Editing an antibody Fv against a bacterial PTS EIIA type-4 domain-containing protein

Target sequence: MTGIVICHKSLAFDLIETASTILGHKEDLHGFSNEKITTEEAVTQIKSLIKTIGDPENVVFMVDLQGGNCWTIAKILTRSHSGYFVLSGVNLPMIFSFLTKKNQLSALDLIHTIEKDAHRGILLEP

Starting Fv, heavy and light chains: VH: DVKLVESGGGLVKLGGSLKLSCAASGFTFSKYAMSWVRQTPEKRLELVATINKRGKPLYHPDTMKGRFTISRDNAKNTLYLQMSSLKSEDTALYYCARFSIYLGFSIDYWGQGTTLTVSS VL: DVVMTQTPLSLPVSLGDPASISCRSSQSALYTGNIYLLHWYLQKPGQSPKLLIYKASNRFSGVPDKFSGSGSGTDFTLKISRVEAEDQGVYFCSQSHAGKSTFGGGTKLEIK

The two are predicted to dock like this:
Amino acid sequence: MTGIVICHKSLAFDLIETASTILGHKEDLHGFSNEKITTEEAVTQIKSLIKTIGDPENVVFMVDLQGGNCWTIAKILTRSHSGYFVLSGVNLPMIFSFLTKKNQLSALDLIHTIEKDAHRGILLEP
Amino acid sequence: DVKLVESGGGLVKLGGSLKLSCAASGFTFSKYAMSWVRQTPEKRLELVATINKRGKPLYHPDTMKGRFTISRDNAKNTLYLQMSSLKSEDTALYYCARFSIYLGFSIDYWGQGTTLTVSS
Amino acid sequence: DVVMTQTPLSLPVSLGDPASISCRSSQSALYTGNIYLLHWYLQKPGQSPKLLIYKASNRFSGVPDKFSGSGSGTDFTLKISRVEAEDQGVYFCSQSHAGKSTFGGGTKLEIK
């Protein structure tokens, strides 16, 4: 499973770097920003990245905002690929789950697990 | 330590064929895209071909298309360049090169090169 | 097709002096965000090229902090704060596009 985080500004890179610093690796995880680039250019660049990675059968796009431009970029990329998925509302629990569980689970089990773990990382206290 | 060792270079006649090899060690070869880069006698660097980790060619210059074929054997940690219909302008030092996606698709390690000389 | 232009082609420098090398691309090196796929390599005499600077301004592992890269868009600069004999060689800039790399013509740095 390959993960691609797509966010506004520098958020994708900061999330990945934070997770990498804590977990000691960022294997199969890549960041992308929509800043200063059109939707068409972003789609082209991400397609080129996927090809250079080795055309993985499964890709999960983790985006900042459902319905936003990063989400739109990811949805365009999934239209022709049944093995590509989109998760919105990316957070550190989602990325930690991806990096720790990507080698233990099938693609479908992983995607459902990282969605679930993202929600589990959001707790109201007291 | 990352090591890339090229071999198979030599003197070849115009129109001839030659296969270059690159033995990789010190890293997980099957996780990296690889390329061949040549340096002409004028010291210019030119990309010859690029291949992804699954063995799919990503790039061939138009001038080399159909004459040069990049391939790899991940079980043997070996990169190949099959060259045919050789021309005098193919005379160069041929480097095995490793791509790093995380370093911006830069070439983070180069071999020592193997020389191809094409003569009439 | 991307064309990379380096200036100067030859750079004689006195020992201990700073050096500056320019690289201009015919197309923007912008990838995503503020990431530019512009790299610098050094080929010392009798050696293969080695990565110095990646993504415009990041030093590769083991590269001394006297080397610094800067620039954006199409215009980039490599600076060497104090040139030593071991810094002699040919410096190449390069721009990457998804499996394709284009190189500048090189700048030969020599101690005069």

The site comprised a helical stretch of the target from Thr44 to Ile53, nearby Phe13, strand residues from Leu29 to Ser33, and loops bearing Lys26, Glu27, Lys36 and Asp55. Numbering is sequential along each chain, and residues not marked heavy or light belong to the target. All structures were predicted and all binding outcomes computed from them, with nothing measured.

The first variant was heavy R54V + light A98Q. Heavy Arg54 had rested against Gly54 and hydrogen-bonded to its backbone, while light Ala98 touched Ser48. Versus the starting design, the pair was predicted to bind better, and it became the best design so far. The valine kept the Gly54 contact without the hydrogen bond, and the glutamine still lay against Ser48. That bond was evidently dispensable, though the contacts did not explain the gain.

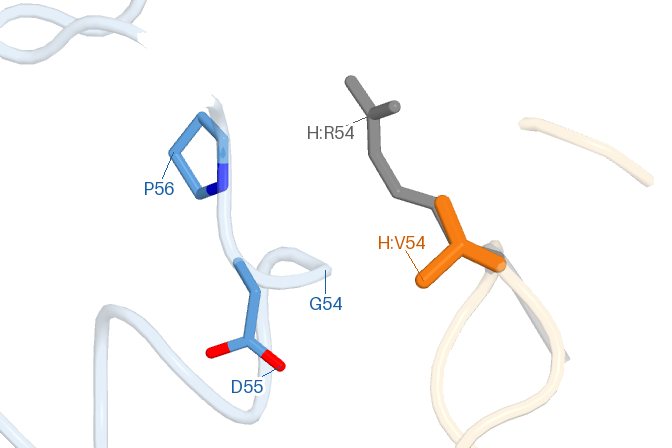
Heavy R54V beside target Gly54, Asp55 and Pro56, with the old side chain gray, the new one orange and target residues blue. Here and below, any dashes link polar atoms that lie close in one sampled model; the text goes by what most predictions agree on, which may be fewer bonds.

Next came heavy Y102I + light Y31L + light G33D. Heavy Tyr102 had hydrogen-bonded to the backbone of Lys26, Asp28 and Leu29 and leaned on Lys26 and His30. Light Tyr31 lay against Phe32 and Gln45, and light Gly33 grazed Ser33 and Glu35. These changes greatly decreased predicted affinity, and no reliable pose emerged. Losing both aromatic rings, or placing an acid near Glu35, could have been responsible.

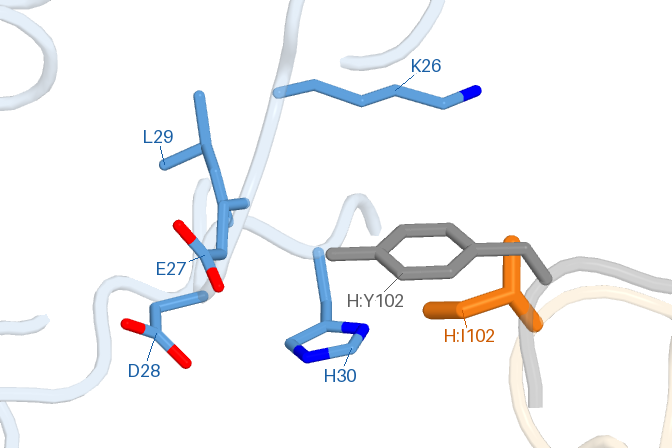
Heavy Y102I near target Lys26 to His30, with the variant laid onto the earlier design's pose.

In heavy K53S + heavy F105N + light G99R, the original residues had touched Ile53, Leu49 with Thr52, and (faintly) Ser48, respectively. In terms of predicted binding, this was a large step backward from the best design so far. The complex could not be modelled confidently. Small polar side chains probably covered the hydrophobic helix poorly, and arginine may have been too bulky for the glycine's place.

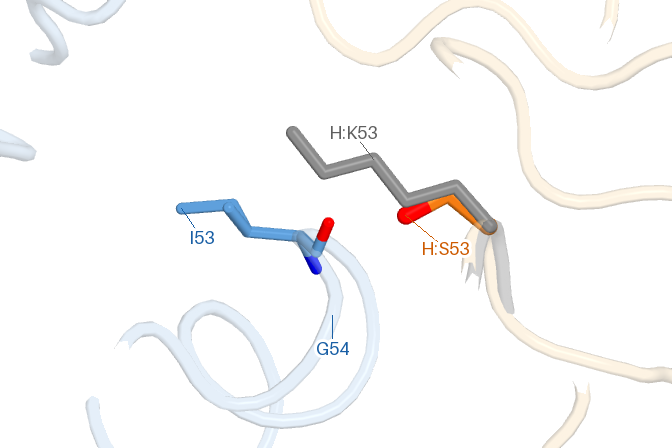
Heavy K53S near target Ile53 and Gly54, superimposed on the earlier design's pose.

Another variant combined heavy I101S + light Y31R + light N34E. Heavy Ile101 had sat against Thr52 and Ile53, light Tyr31 against Phe32 and Gln45, and light Asn34 had hydrogen-bonded to Lys36. Introducing these edits lowered predicted binding sharply and left the pose uncertain. Glutamate might have paired with Lys36, but any benefit was presumably outweighed by the loss of nonpolar packing.

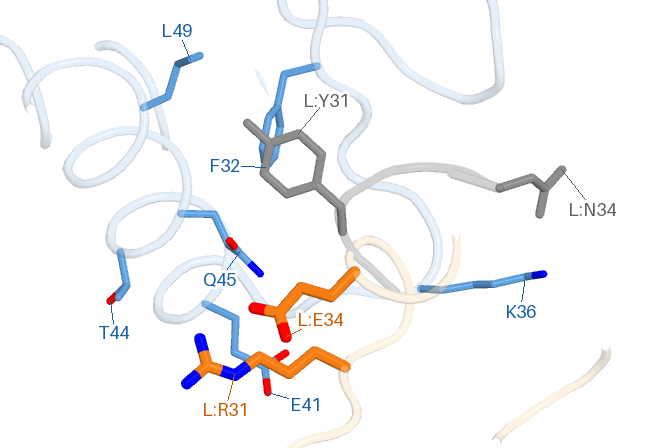
Light Y31R + light N34E placed on the earlier design's pose, with target Phe32, Lys36, Gln45 and their neighbours.

Heavy K31P + heavy N52R + heavy F105Y followed. Heavy Lys31 had formed a salt bridge with Glu27, heavy Asn52 had hydrogen-bonded to the Lys51 backbone and touched Gly54, and heavy Phe105 had covered Leu49 and Thr52. Versus the best design so far, the variant was predicted to bind far worse. It had no dependable pose. Proline could not supply the salt bridge, and arginine may have fitted poorly beside the like-charged Lys51.

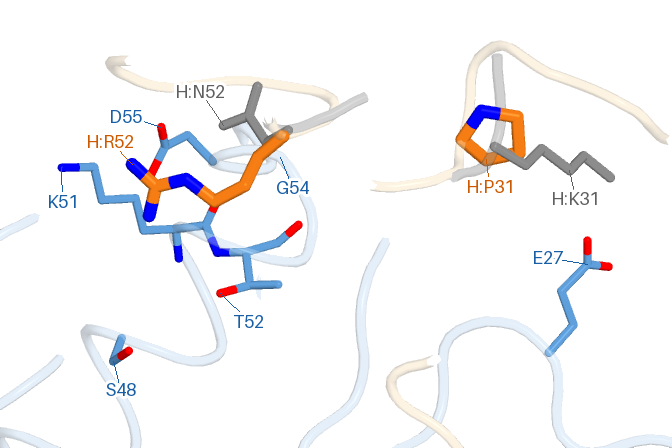
Heavy N52R + heavy K31P laid onto the earlier design's pose, near target Glu27, Lys51, Thr52 and Gly54.

The next variant was heavy K53R + light T32S + light H97Q. Heavy Lys53 had touched Ile53, and light His97 had no lasting target contact. Light Thr32 had lain against Phe13 and Phe32, hydrogen-bonding to the Ser33 backbone. The changes increased predicted affinity and were carried forward.

The arginine added a hydrogen bond to the Ile53 backbone, and the serine traded Phe13 for contact with Ser33 while keeping its bond. Light Gln97 and the light Leu30 backbone both hydrogen-bonded to Gln45. Heavy Asn52 reached Thr52 and heavy Ile101 reached Leu49, although heavy Tyr102 lost its bond to Asp28. The added polar pairing plausibly helped, but no edit was isolated.

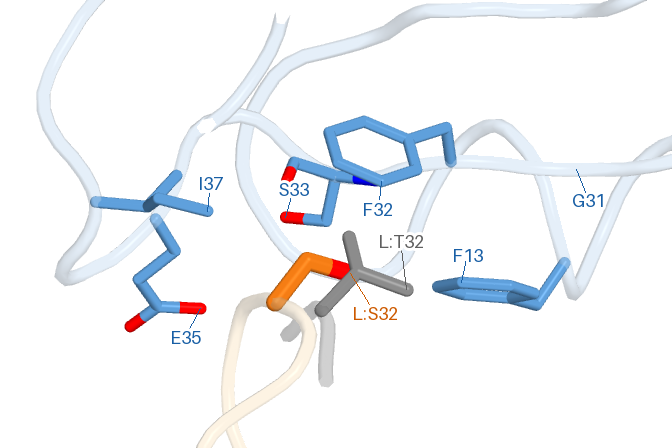
Light T32S with target Phe13, Phe32, Ser33 and neighbouring residues.

In heavy L103H + light N58D + light G99A, only light Gly99 had regularly met the target, brushing Ser48. In terms of predicted binding, the variant was a step backward. None of the new residues held a contact, and light Gln98 slipped off Ser48, suggesting an indirect effect on loop shape.

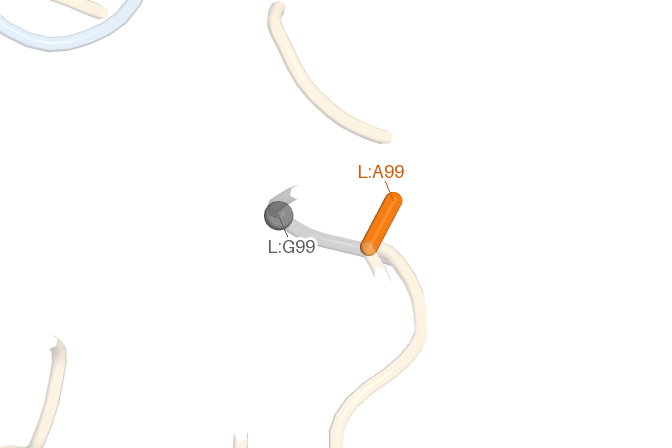
Light G99A, with no target residue close enough to be drawn.

Heavy P57A + light N58D altered positions that had no persistent target contact. Introducing them left predicted binding about the same, and they were not kept. Both new residues also stayed clear of the target, which suggested that light N58D had contributed little to the preceding loss.

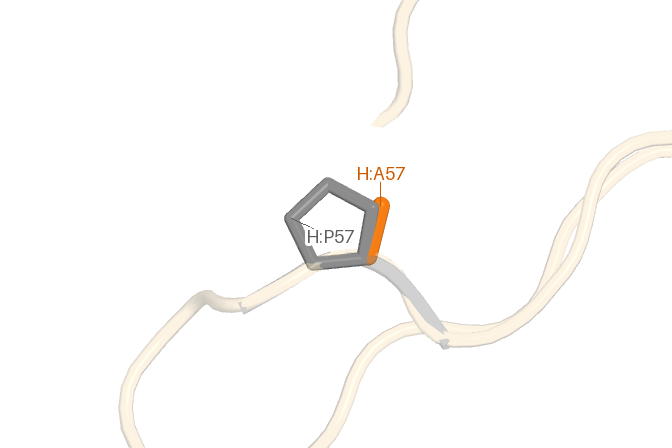
Heavy P57A, with no target residue near enough to appear.

Heavy F105Y + light N34F replaced the ring over Leu49 and Thr52 and the asparagine bonded to Lys36. Versus the best design so far, the pair was predicted to bind worse. The tyrosine kept Thr52 but lost Leu49. The phenylalanine gave up the Lys36 bond and spread across Lys9, Ser10, Phe13, Ser33 and Glu35. Light Ser32 lost its packing against Ser33 and gained a backbone bond to Gln45, while light Gln97 lost its own bond there. Broader contact apparently did not compensate for the interactions surrendered.

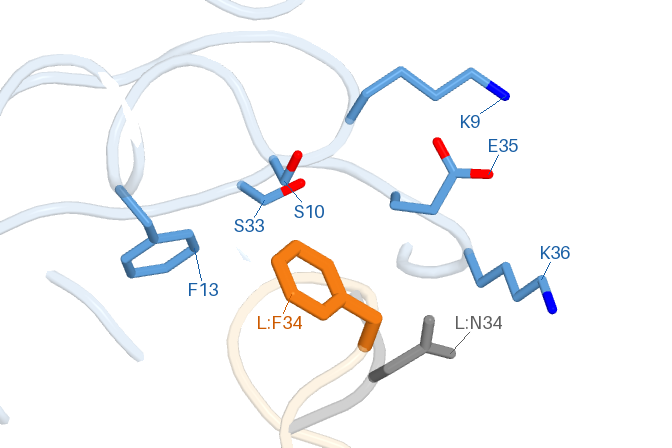
Light N34F among target Lys9, Ser10, Phe13, Ser33, Glu35 and Lys36.

Heavy L103H + light G99A were then tried as a pair. The leucine had no stable contact, and the glycine had skimmed Ser48. The changes decreased predicted affinity. Again neither new residue engaged the target and light Gln98 left Ser48, so these edits sufficed for a loss without light N58D.

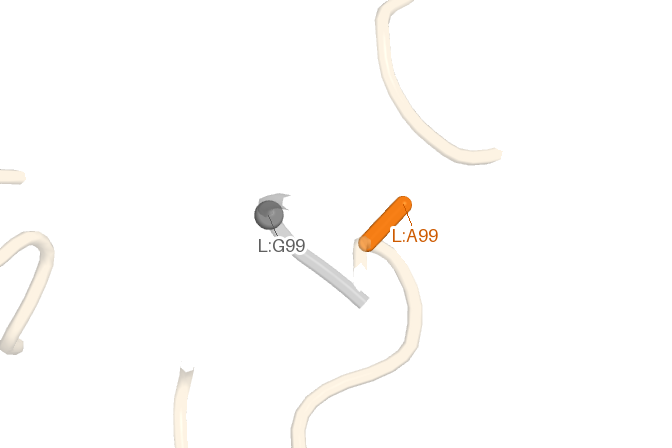
Light G99A, shown without target residues because none lies close enough.

Next was heavy L58V + light Y31G. Heavy Leu58 had spanned Lys51 and Thr52, and light Tyr31 had covered Phe32 and Gln45. In terms of predicted binding, this was a large step backward. The shorter valine reached only Lys51, and the glycine merely grazed Ile37 and Gln45. Light Leu30 lost its Lys36 contact and Gln45 bond, and light Gly33 lost its backbone bond with Glu35. The tyrosine may therefore have braced its loop as well as covering the target.

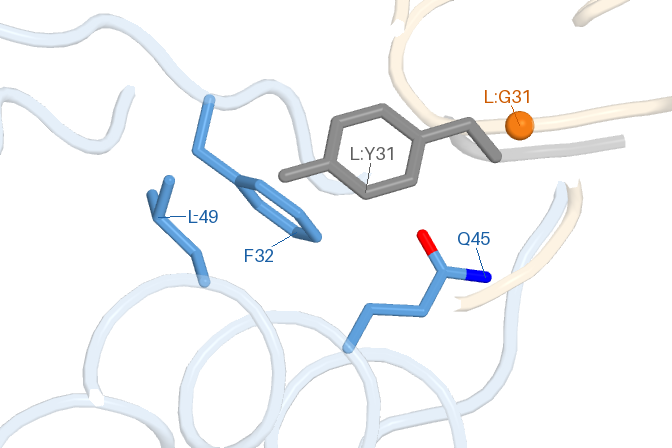
Light Y31G near target Phe32, Gln45 and Leu49.

In heavy F99I + light G99A, the phenylalanine had no steady contact and the glycine had lightly touched Ser48. Introducing the pair raised predicted binding, and it became the best design so far. The isoleucine stayed off the target and the alanine just brushed Ser48. Light Gln98 exchanged its Ser48 contact for a hydrogen bond to Gln45, while light Ser32 lost its bond to Ser33. The loops may have settled differently. Since light G99A appeared in both gains and losses, heavy L103H became the likelier cause of the earlier setbacks, though heavy F99I could have masked a cost.

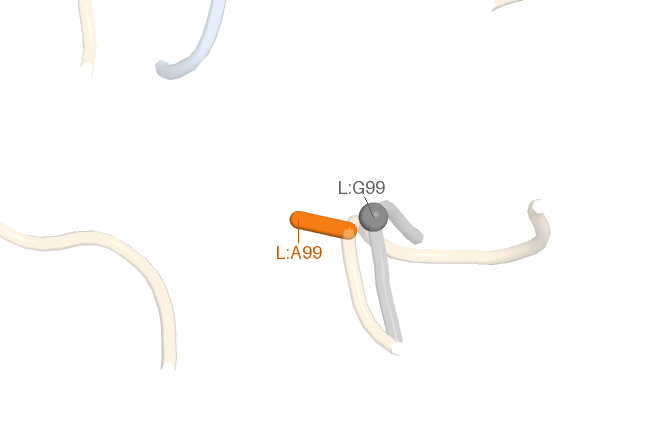
Light G99A, with no target residue within drawing range.

Heavy V54I + light S32I + light I35V changed residues that had touched Gly54, Phe32 with Ser33, and Phe13, respectively. Versus the best design so far, the variant was predicted to bind far worse. Heavy Ile54 retained Gly54, but light Ile32 kept only Phe32 and light Val35 no longer reached Phe13. Light Gln97 and Gln98 both lost their Gln45 bonds. Extra bulk at light 32 and shorter reach at light 35 may have shifted the light chain.

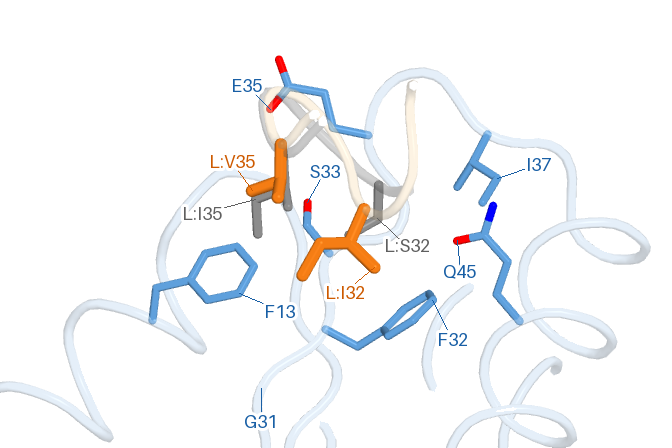
Light S32I + light I35V with target Phe13, Phe32, Ser33, Gln45 and nearby residues.

Heavy Y102F + heavy F105H + light Y31W exchanged rings for other rings. Heavy Tyr102 had touched Lys26 and His30 and bonded to the Lys26 and Leu29 backbone, heavy Phe105 had covered Leu49 and Thr52, and light Tyr31 had met Phe32 and Gln45. The changes greatly decreased predicted affinity. Phenylalanine, lacking the hydroxyl, kept the packing but lost the bonds, and the more polar histidine scarcely met Leu49 and Thr52. Tryptophan kept its partners, yet light Leu30, Gln97 and Gln98 all lost their Gln45 bonds, possibly through crowding. Aromatic character alone seemed insufficient.

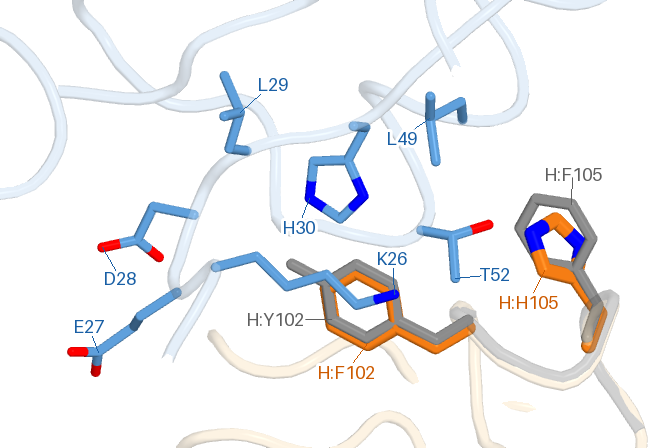
Heavy Y102F + heavy F105H with target Lys26 to His30, Leu49 and Thr52.

The best design overall carried heavy K53R + R54V + F99I and light T32S + H97Q + A98Q + G99A. It had a confidently modelled interface and was predicted to bind far better than the start.

Final Fv: VH: DVKLVESGGGLVKLGGSLKLSCAASGFTFSKYAMSWVRQTPEKRLELVATINRVGKPLYHPDTMKGRFTISRDNAKNTLYLQMSSLKSEDTALYYCARISIYLGFSIDYWGQGTTLTVSS VL: DVVMTQTPLSLPVSLGDPASISCRSSQSALYSGNIYLLHWYLQKPGQSPKLLIYKASNRFSGVPDKFSGSGSGTDFTLKISRVEAEDQGVYFCSQSQQAKSTFGGGTKLEIK

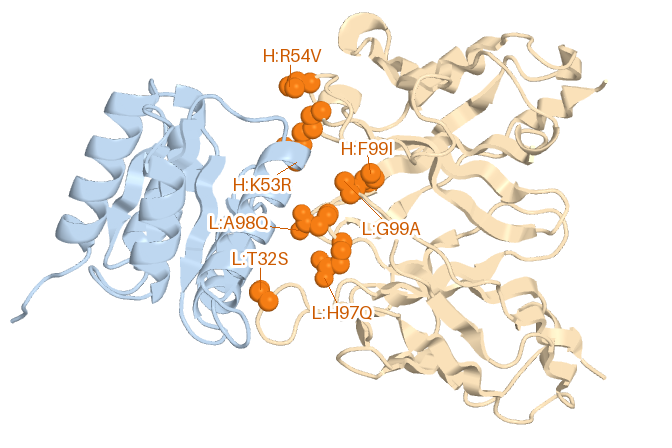
The final complex, with the target pale blue, the binder pale orange and side chains that differ from the start as orange spheres.

The predictions favored hydrophobic cover of the target's helix, with heavy Ile101 and Phe105 over Leu49 and Thr52, and heavy Leu58 across Lys51 and Thr52. Around this, they favored heavy Tyr102 bonding to exposed backbone, heavy Asn52 at Lys51, heavy Arg53 and Val54 along Ile53 and Gly54, and heavy Lys31 and Lys56 opposite Glu27 and Asp55. On the light chain, they favored Tyr31 and a small residue at 32 against target Phe32, Asn34 at Lys36, and isoleucine at 35 to reach Phe13. Target Gln45 suited hydrogen-bonding partners, supplied by light Gln97, Gln98 and the Leu30 backbone.

Because edits came in groups, these preferences remain inferences. The predictions argued against replacing heavy Tyr102, heavy Phe105 or light Tyr31, even with similar rings, and against shortening the hydrophobic contacts, putting histidine at heavy 103 or disturbing the bonds around Gln45.